Scientist: The target is the transcriptional regulator AbiEi, the antitoxin of a type IV toxin-antitoxin system.

Target sequence: MADEVRYRDIVREVALDHFGYVTTRAAAAAGVPAVELPKLAARGGLENVAYGLYRVPDIPPHPFDQFAEALLRVGDGAYLHGESVLALLGLADVNARRIKVATPRRARPTLPPFIEVTRTRAGEDTTVYEGLESQCVADAILECRDQIETRRLNDAAKAAREQGLLTTHEWHRVRKELQS

Starting binder: MKYLKVEDASPELQEKVKELYKEVMGVENLDVKNVDVQNVAHLEKDPGLSKEEKEKTEKYVKELAEENR

Co-folded model of the target and the binder:
Amino acid sequence: MADEVRYRDIVREVALDHFGYVTTRAAAAAGVPAVELPKLAARGGLENVAYGLYRVPDIPPHPFDQFAEALLRVGDGAYLHGESVLALLGLADVNARRIKVATPRRARPTLPPFIEVTRTRAGEDTTVYEGLESQCVADAILECRDQIETRRLNDAAKAAREQGLLTTHEWHRVRKELQS
Amino acid sequence: MKYLKVEDASPELQEKVKELYKEVMGVENLDVKNVDVQNVAHLEKDPGLSKEEKEKTEKYVKELAEENR
């Protein structure tokens, strides 16, 4: 009981930095034994979202929760790519039907249908947007050439440039490759 | 892991990052709320950066990491 209150407080602190989510690994790194997470979940202190993944239910939902969940469910090395980067950044008015996640690892087939996983090469350079691992927006825009109208991608590139998301070099490259 | 935020750095360092972004990203009035330290670190990979800009970026990333301890 006293240890449960202590562990619950630690887990909440971890989750506050991660959209209300906590993995078994992150909890252990913070001093909460893995066995304590199912106990907290059984008592209603955590929601078990997937194996080794929990959410603190009293942390308010955030519009980016689905992106965070998708990355955490895919696991180490996962990052957002393609139109999901545009959706995260509010570019090109993209409606995300599925969340596109790339990973260098073999993904398990037990993922929810809202997650679309593509395997990539190890060592691809990524960045972080909104606290989430992501393909850089220049590459995400160019990846979408076959899926999104060129006019919308040009608008996305302009907005990204205005927001400081594209270097001068990236801006010129994206515009050249979109033939804008 | 917790991603370090530029907005949590000192005003002096935030201004240095804003100047760097003006030089490299062409942005006059960067909103640091939208910038993680990892974003600044990613600039090092841009082939369009001069040697001086790359060295400045490396320096600021180190300073950002130190201020967030």

Colleague: All the structures and binding effects here are predicted by computation, not measured in a laboratory.

Scientist: Does the binder mutant p.Lys2Ile with p.Lys45Arg favour binding or disfavour it?

Colleague: Disfavours it, by prediction, so the starting design stays. Originally, binder Lys2 rests against target Asp17, and Lys45 in helix 2 forms a salt bridge with target Asp125. The mutant cannot be placed reliably. Arginine keeps its positive charge while isoleucine removes one beside an acid, but either could be responsible.

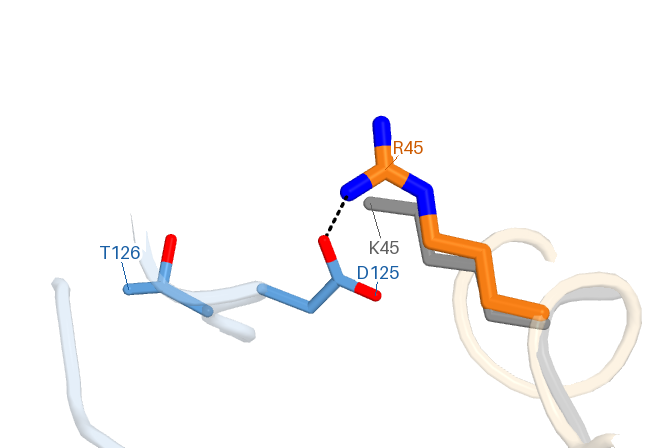
Binder p.Lys45Arg near target Asp125 and Thr126, with the old side chain gray, the new one orange and target residues blue. Dashes in these pictures mark polar contacts in a single prediction; the description keeps to bonds found in a majority of the models.

Scientist: Should p.Met1Ser with p.His42Val go into affinity maturation?

Colleague: No; the pair badly undermines predicted binding. The backbone of binder Met1 hydrogen-bonds to target His18, and binder His42 lies against target Thr127. No dependable arrangement emerges for the mutant. Serine could keep a backbone bond, so I suspect the shorter valine, though it is not tested alone.

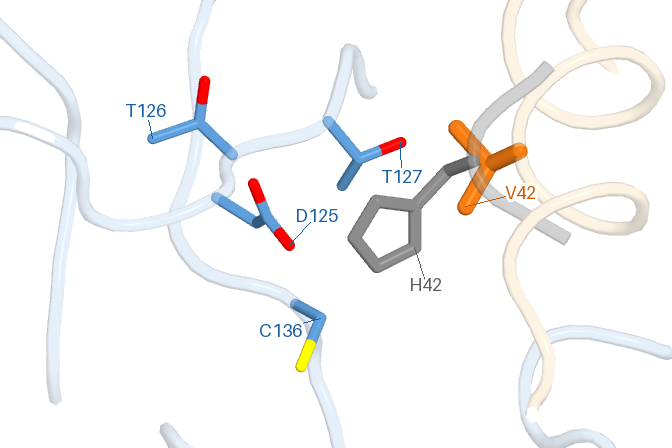
Binder p.His42Val with target Asp125, Thr126, Thr127 and Cys136.

Scientist: Does p.Met25Gln with p.Asn39Thr help or hurt?

Colleague: Helps, in the model, and this becomes the running best. In binder helix 1, Met25 lies along target Gly164 to Thr167. Gln25 instead leans on target Arg161 and hydrogen-bonds to it and to the Leu166 backbone, work that suits an amide. In helix 2, Thr39 trades asparagine's hydrogen bonds to target Thr127 and the Val128 backbone for contact with Leu165, plausibly through its methyl group.

The binder also shifts. Its Tyr3 and Lys5 reach target Glu130 and its Tyr21 meets Gly164, while its Lys2 leaves Asp17 and its Val24 leaves Thr167 and Thr168. Neither mutation can take sole credit.

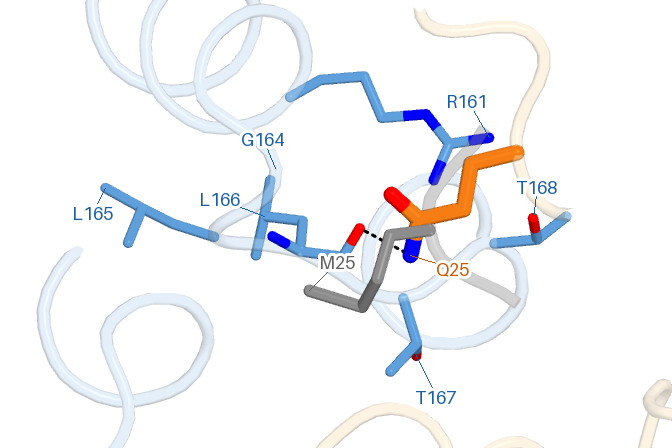
Binder p.Met25Gln with target Arg161 and Gly164 through Thr168.

Scientist: Is binding favoured or disfavoured by adding p.Leu30Ser and p.Pro47Tyr?

Colleague: Strongly disfavoured, the prediction says, so both are dropped. In the binder's loops, Leu30 touches target Gln163 and Pro47 touches target His169. The mutant has no trustworthy placement. Serine gives up nonpolar surface, and tyrosine replaces a compact, rigid ring with a bulky side chain; either might spoil the fit.

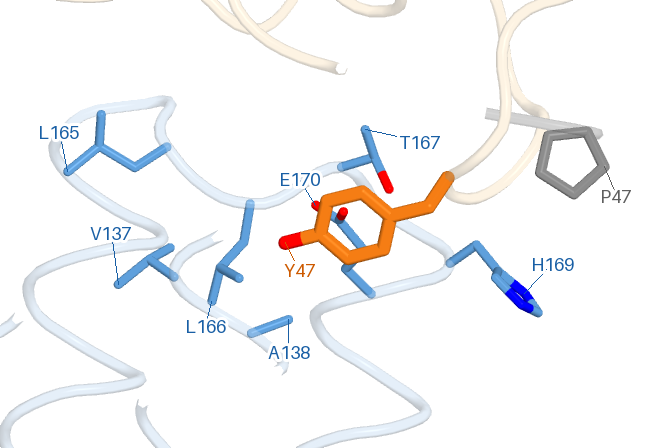
Binder p.Pro47Tyr, overlaid on the earlier pose, with target Thr167, His169 and Glu170.

Scientist: Do p.Gln25Val and p.His42Tyr belong in affinity maturation?

Colleague: No; computed binding falls sharply. In the running best, binder His42 now touches and hydrogen-bonds to target Glu170. The mutant's contacts are uncertain, but valine cannot reproduce glutamine's side-chain bonds to target Arg161 and Leu166, and tyrosine may be too long for histidine's place.

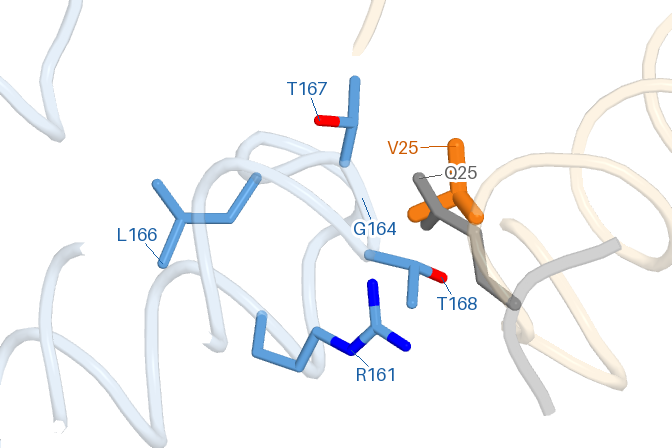
Binder p.Gln25Val with target Arg161, Gly164 and Leu166.

Scientist: Does p.Leu43Lys help or hurt?

Colleague: It hurts predicted binding, so leucine stays. Binder Leu43, in helix 2, only grazes target Thr167, and lysine finds no lasting partner. Elsewhere the binder gains contacts with target Asp17, Val128 and Gly131, but its Tyr3 stops packing against Glu130 and its Leu30 leaves Gln163. That mixed exchange does not clearly explain the decline.

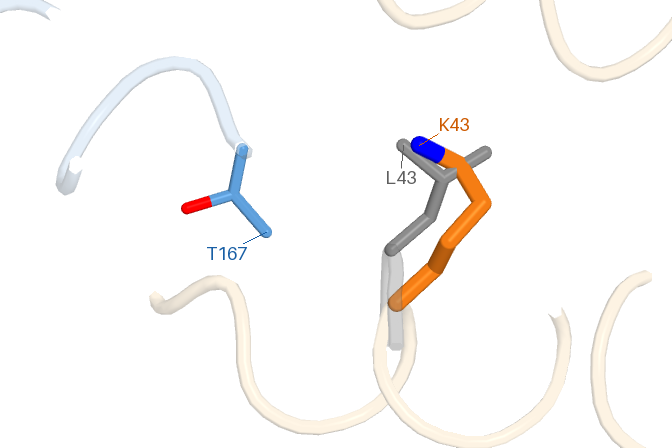
Binder p.Leu43Lys beside target Thr167.

Scientist: Do p.Tyr3Thr and p.Leu49Ile favour binding or disfavour it?

Colleague: They are predicted to disfavour it heavily and are left out. Binder Tyr3 covers target Glu130 and Gly131 and hydrogen-bonds to Glu130, whereas binder Leu49 has no consistent target contact. The mutant does not settle convincingly. Losing the aromatic ring's reach seems the likelier cause, although position 49 could matter indirectly.

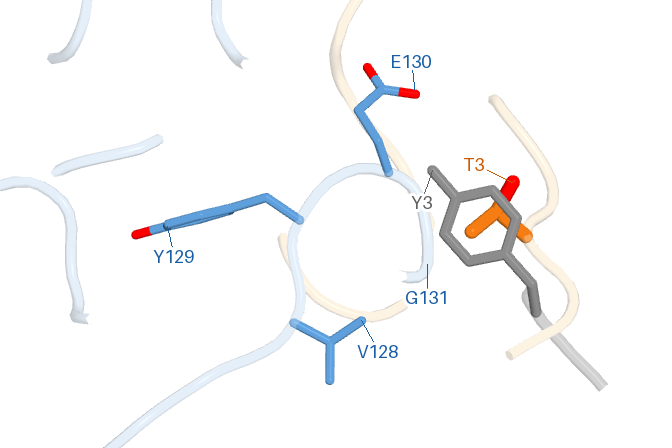
Binder p.Tyr3Thr with target Val128 through Gly131.

Scientist: Should p.Lys33His go into affinity maturation?

Colleague: Optional; predicted binding seems about the same, and the running best keeps lysine. Neither residue at this binder loop position holds on to the target. Binder Tyr3 loses its packing against target Glu130, apparently at little cost.

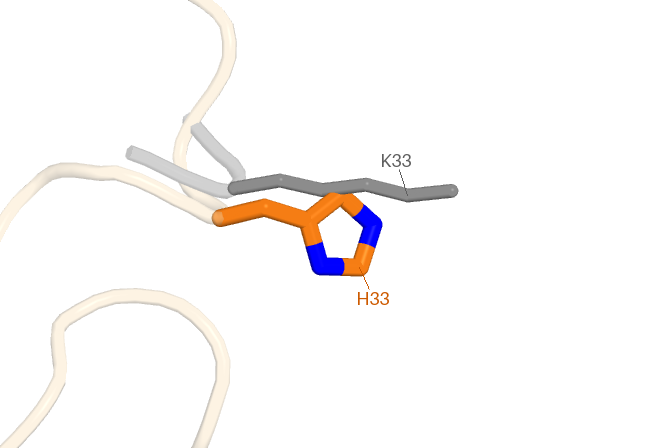
Binder p.Lys33His, with no target residue close enough to draw.

Scientist: And p.Val27Ile, does it help or hurt?

Colleague: It helps predicted binding greatly and joins the running best. Valine in this binder loop skims target Arg161 and Glu162; isoleucine also brushes Gly164. Binder Asp36 gains contact with target Tyr129, while binder Gln25 loses its backbone bond to Arg161 and binder Leu30 leaves Gln163. The extra carbon may seat the loop better, but such light contacts hardly explain so large a gain.

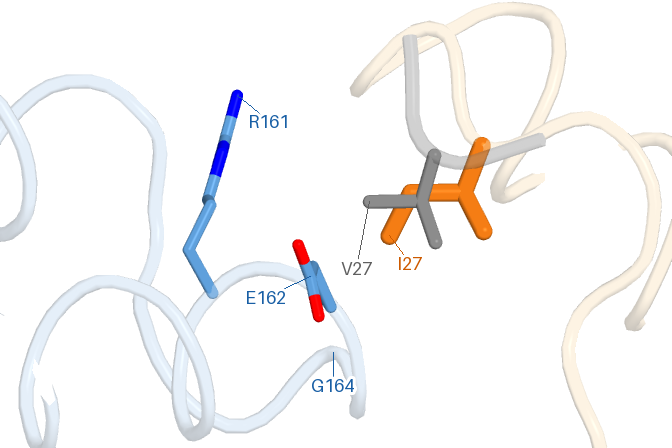
Binder p.Val27Ile with target Arg161, Glu162 and Gly164.

Scientist: Does p.Lys2Leu with p.Ile27Ala favour binding or disfavour it?

Colleague: Disfavours it severely in the model, so neither is kept. Binder position 2 loses its faint contact with target Asp17 and His18, position 27 loses its own light contacts, and binder Asp36 leaves target Tyr129. This fits a need for bulk at 27, though the accompanying mutation clouds that inference.

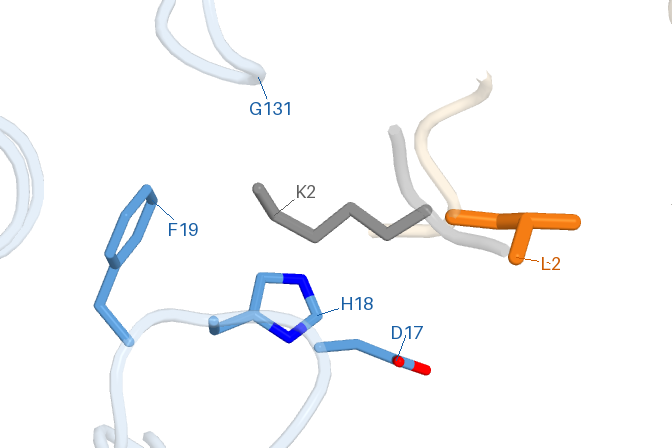
Binder p.Lys2Leu with target Asp17, His18, Phe19 and Gly131.

Scientist: Would you take p.Asp36Met with p.His42Met into affinity maturation?

Colleague: No; binding is expected to be far weaker. Binder Asp36 touches target Tyr129 and hydrogen-bonds to the Glu130 backbone, while binder His42 sits against target Cys136 and Glu170, bonding to the latter. The mutant's position is unresolved. Methionine is a poor hydrogen-bond partner, which could matter at either site.

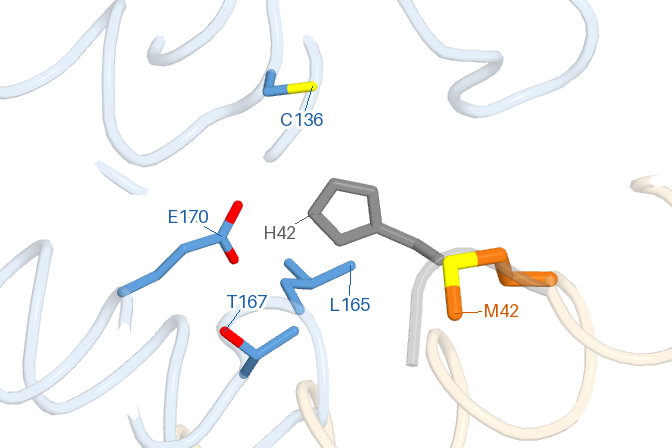
Binder p.His42Met, overlaid on the earlier pose, with target Cys136, Leu165, Thr167 and Glu170.

Scientist: Do p.Lys2Asn and p.Asp46Thr help or hurt?

Colleague: They hurt badly, by prediction, and are discarded. Binder Lys2 hardly reaches the target, but binder Asp46, in the loop after helix 2, rests on target Thr167 and hydrogen-bonds to the Thr168 backbone. No reliable complex emerges for the mutant. Branched threonine may be unable to copy the carboxylate's bonding geometry.

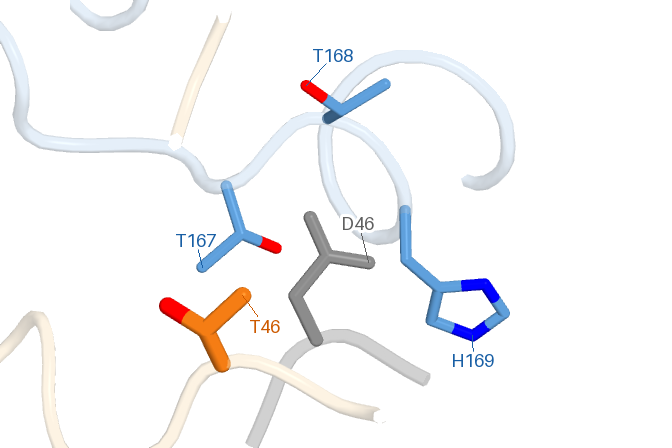
Binder p.Asp46Thr with target Thr167, Thr168 and His169.

Scientist: Does p.Asp46Pro alone favour binding or disfavour it?

Colleague: It sharply disfavours modelled binding, so aspartate stays. The mutant cannot be positioned with confidence, and here a single mutation is responsible. Proline removes the carboxylate facing the target Thr168 backbone and restricts the binder's loop; both effects may contribute.

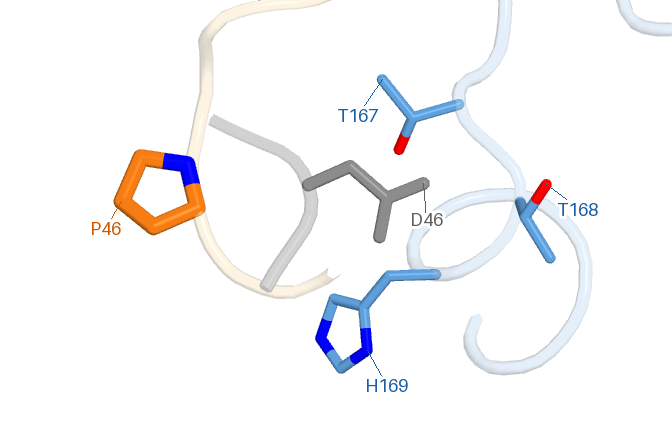
Binder p.Asp46Pro with target Thr167, Thr168 and His169.

Scientist: Should p.Asp36Met with p.Gln38Leu enter affinity maturation?

Colleague: No; predicted binding suffers greatly. Binder Gln38, in helix 2, lies against target Val128, where leucine might seem a natural partner, yet the mutant finds no convincing placement. Methionine again removes the group that bonds to the target Glu130 backbone. That makes it a suspect, but it never appears alone.

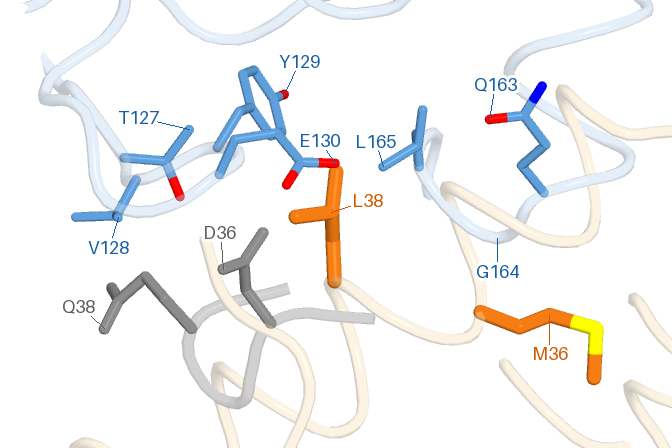
Binder p.Gln38Leu and p.Asp36Met, overlaid on the earlier pose, with target Thr127 through Glu130 and Gln163 through Leu165.

Scientist: Does p.Asn34Thr with p.Gln38His help or hurt?

Colleague: Helps, according to the prediction, and both enter the running best. Binder loop residue Asn34 only brushes target Glu130, whereas Thr34 nestles against target Gln163 and hydrogen-bonds to its backbone, as a side chain with methyl and hydroxyl groups can. Binder His38 keeps the contact with target Val128.

Binder Gln25 regains its backbone bond to target Arg161, though binder Asp36 loses its hold on Tyr129 and Glu130, and binder Lys45 its salt bridge. Threonine's new contacts offer an explanation, but histidine may contribute too.

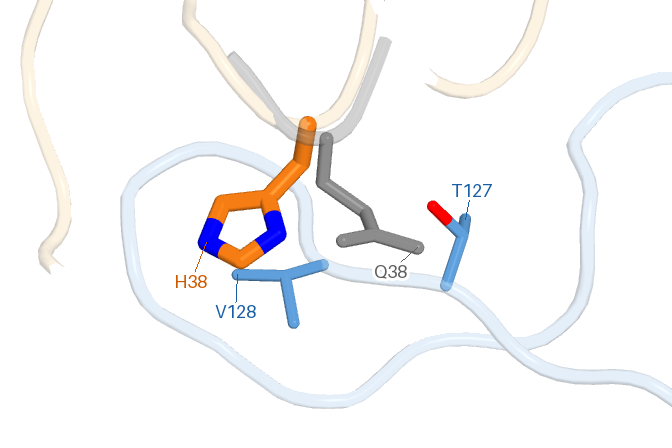
Binder p.Gln38His with target Thr127 and Val128.

Scientist: Do p.Leu4Lys and p.Asp36Asn favour binding or disfavour it?

Colleague: They favour computed binding, and the running best takes both. Binder position 4 has no stable target contact either way. Binder Asp36 now only skims target Val128 and Glu130, while Asn36 hydrogen-bonds to the Val128 backbone, perhaps because an amide can donate as well as accept. The binder's Tyr3 gains target Val128, its Thr39 gains Tyr129, and its Lys45 recovers the Asp125 salt bridge, while its Lys5 loses the one to Glu130. The gain belongs to the pair.

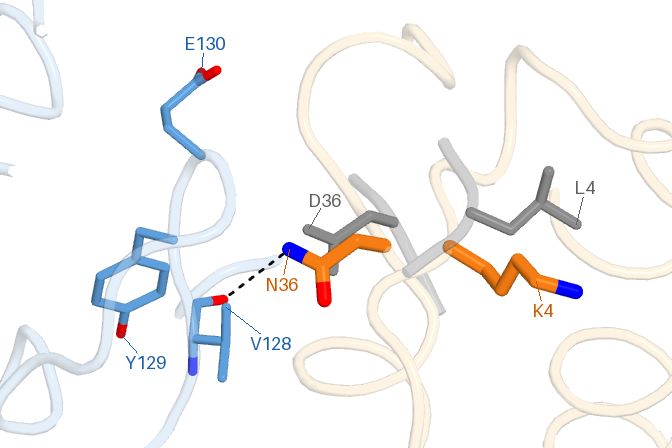
Binder p.Asp36Asn and p.Leu4Lys with target Val128, Tyr129 and Glu130.

Scientist: Should affinity maturation include p.Leu30His with p.Pro47Gln?

Colleague: No; the model has them weakening binding drastically. In the running best, binder Leu30 is back against target Gln163, and binder Pro47 still meets target His169. The mutant gives no dependable contacts to compare. More polar replacements may pack less well, and losing proline could loosen the loop.

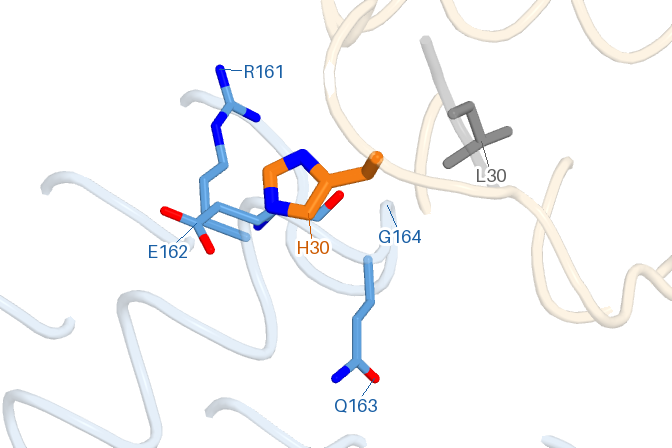
Binder p.Leu30His, overlaid on the earlier pose, with target Arg161 through Gly164.

Scientist: Does p.His38Met with p.Pro47Val help or hurt?

Colleague: It hurts predicted binding a great deal, so the running best stands. The binder residues facing target Val128 and His169 both change, and the placement becomes uncertain. Valine is small and nonpolar, so proline's ring itself may matter, but every mutation at 47 has a companion that could be responsible.

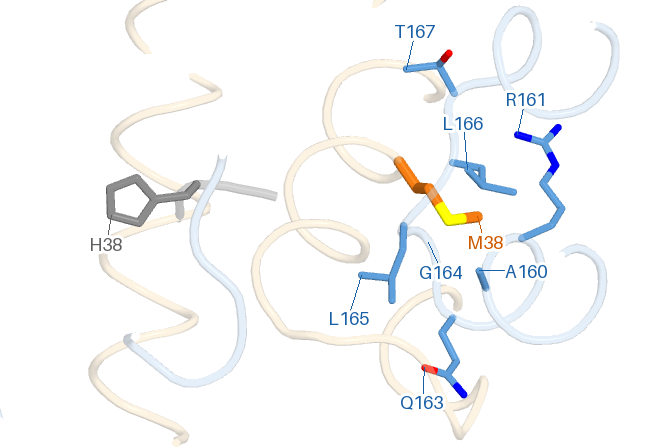
Binder p.His38Met, overlaid on the earlier pose, with target Ala160, Arg161 and Gln163 through Thr167.

Scientist: Which design is best overall?

Colleague: The one carrying p.Leu4Lys, p.Met25Gln, p.Val27Ile, p.Asn34Thr, p.Asp36Asn, p.Gln38His and p.Asn39Thr. It is predicted to bind far better than the start, with a confidently modelled interface.

Its sequence: MKYKKVEDASPELQEKVKELYKEVQGIENLDVKTVNVHTVAHLEKDPGLSKEEKEKTEKYVKELAEENR

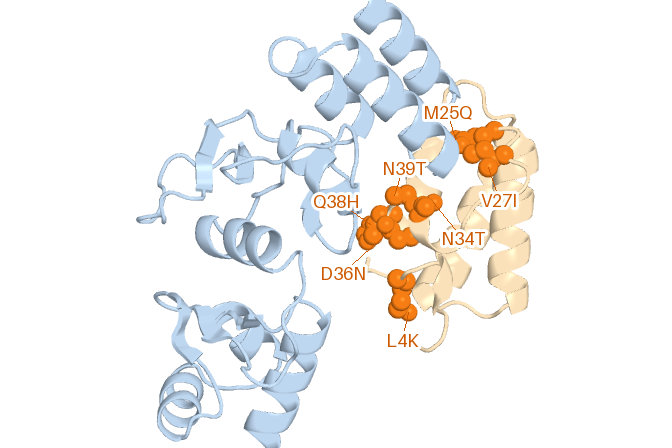
The whole final complex, with the target pale blue, the binder pale orange and side chains that differ from the start as orange spheres.

Scientist: So what does this target want from a binder?

Colleague: The predictions favour close packing mixed with hydrogen bonds to exposed backbone, along target Asp125 to Gly131 and Arg161 to Glu170. On the first stretch, the binder offers aromatic Tyr3 over Val128, Glu130 and Gly131, the Asn36 amide to the Val128 backbone, His38 against Val128, and positive Lys45 to Asp125.

On the second, it offers the Gln25 amide to the Leu166 backbone, Leu30 and Thr34 to Gln163, and Tyr21 and Val35 to Gly164. Its His42 bonds to Glu170, its Asp46 bonds to the Thr168 backbone, and its Pro47 meets His169. The binder's small Thr39 spans both stretches, touching target Tyr129 and Leu165.

Single mutations give the clearest advice for the binder: isoleucine over valine at 27, leucine over lysine at 43, and aspartate over proline at 46. Less certainly, since the evidence comes from pairs, the predictions favour keeping Tyr3, Gln25, Leu30, His42 and Pro47, and avoiding nonpolar replacements at 36 and 38.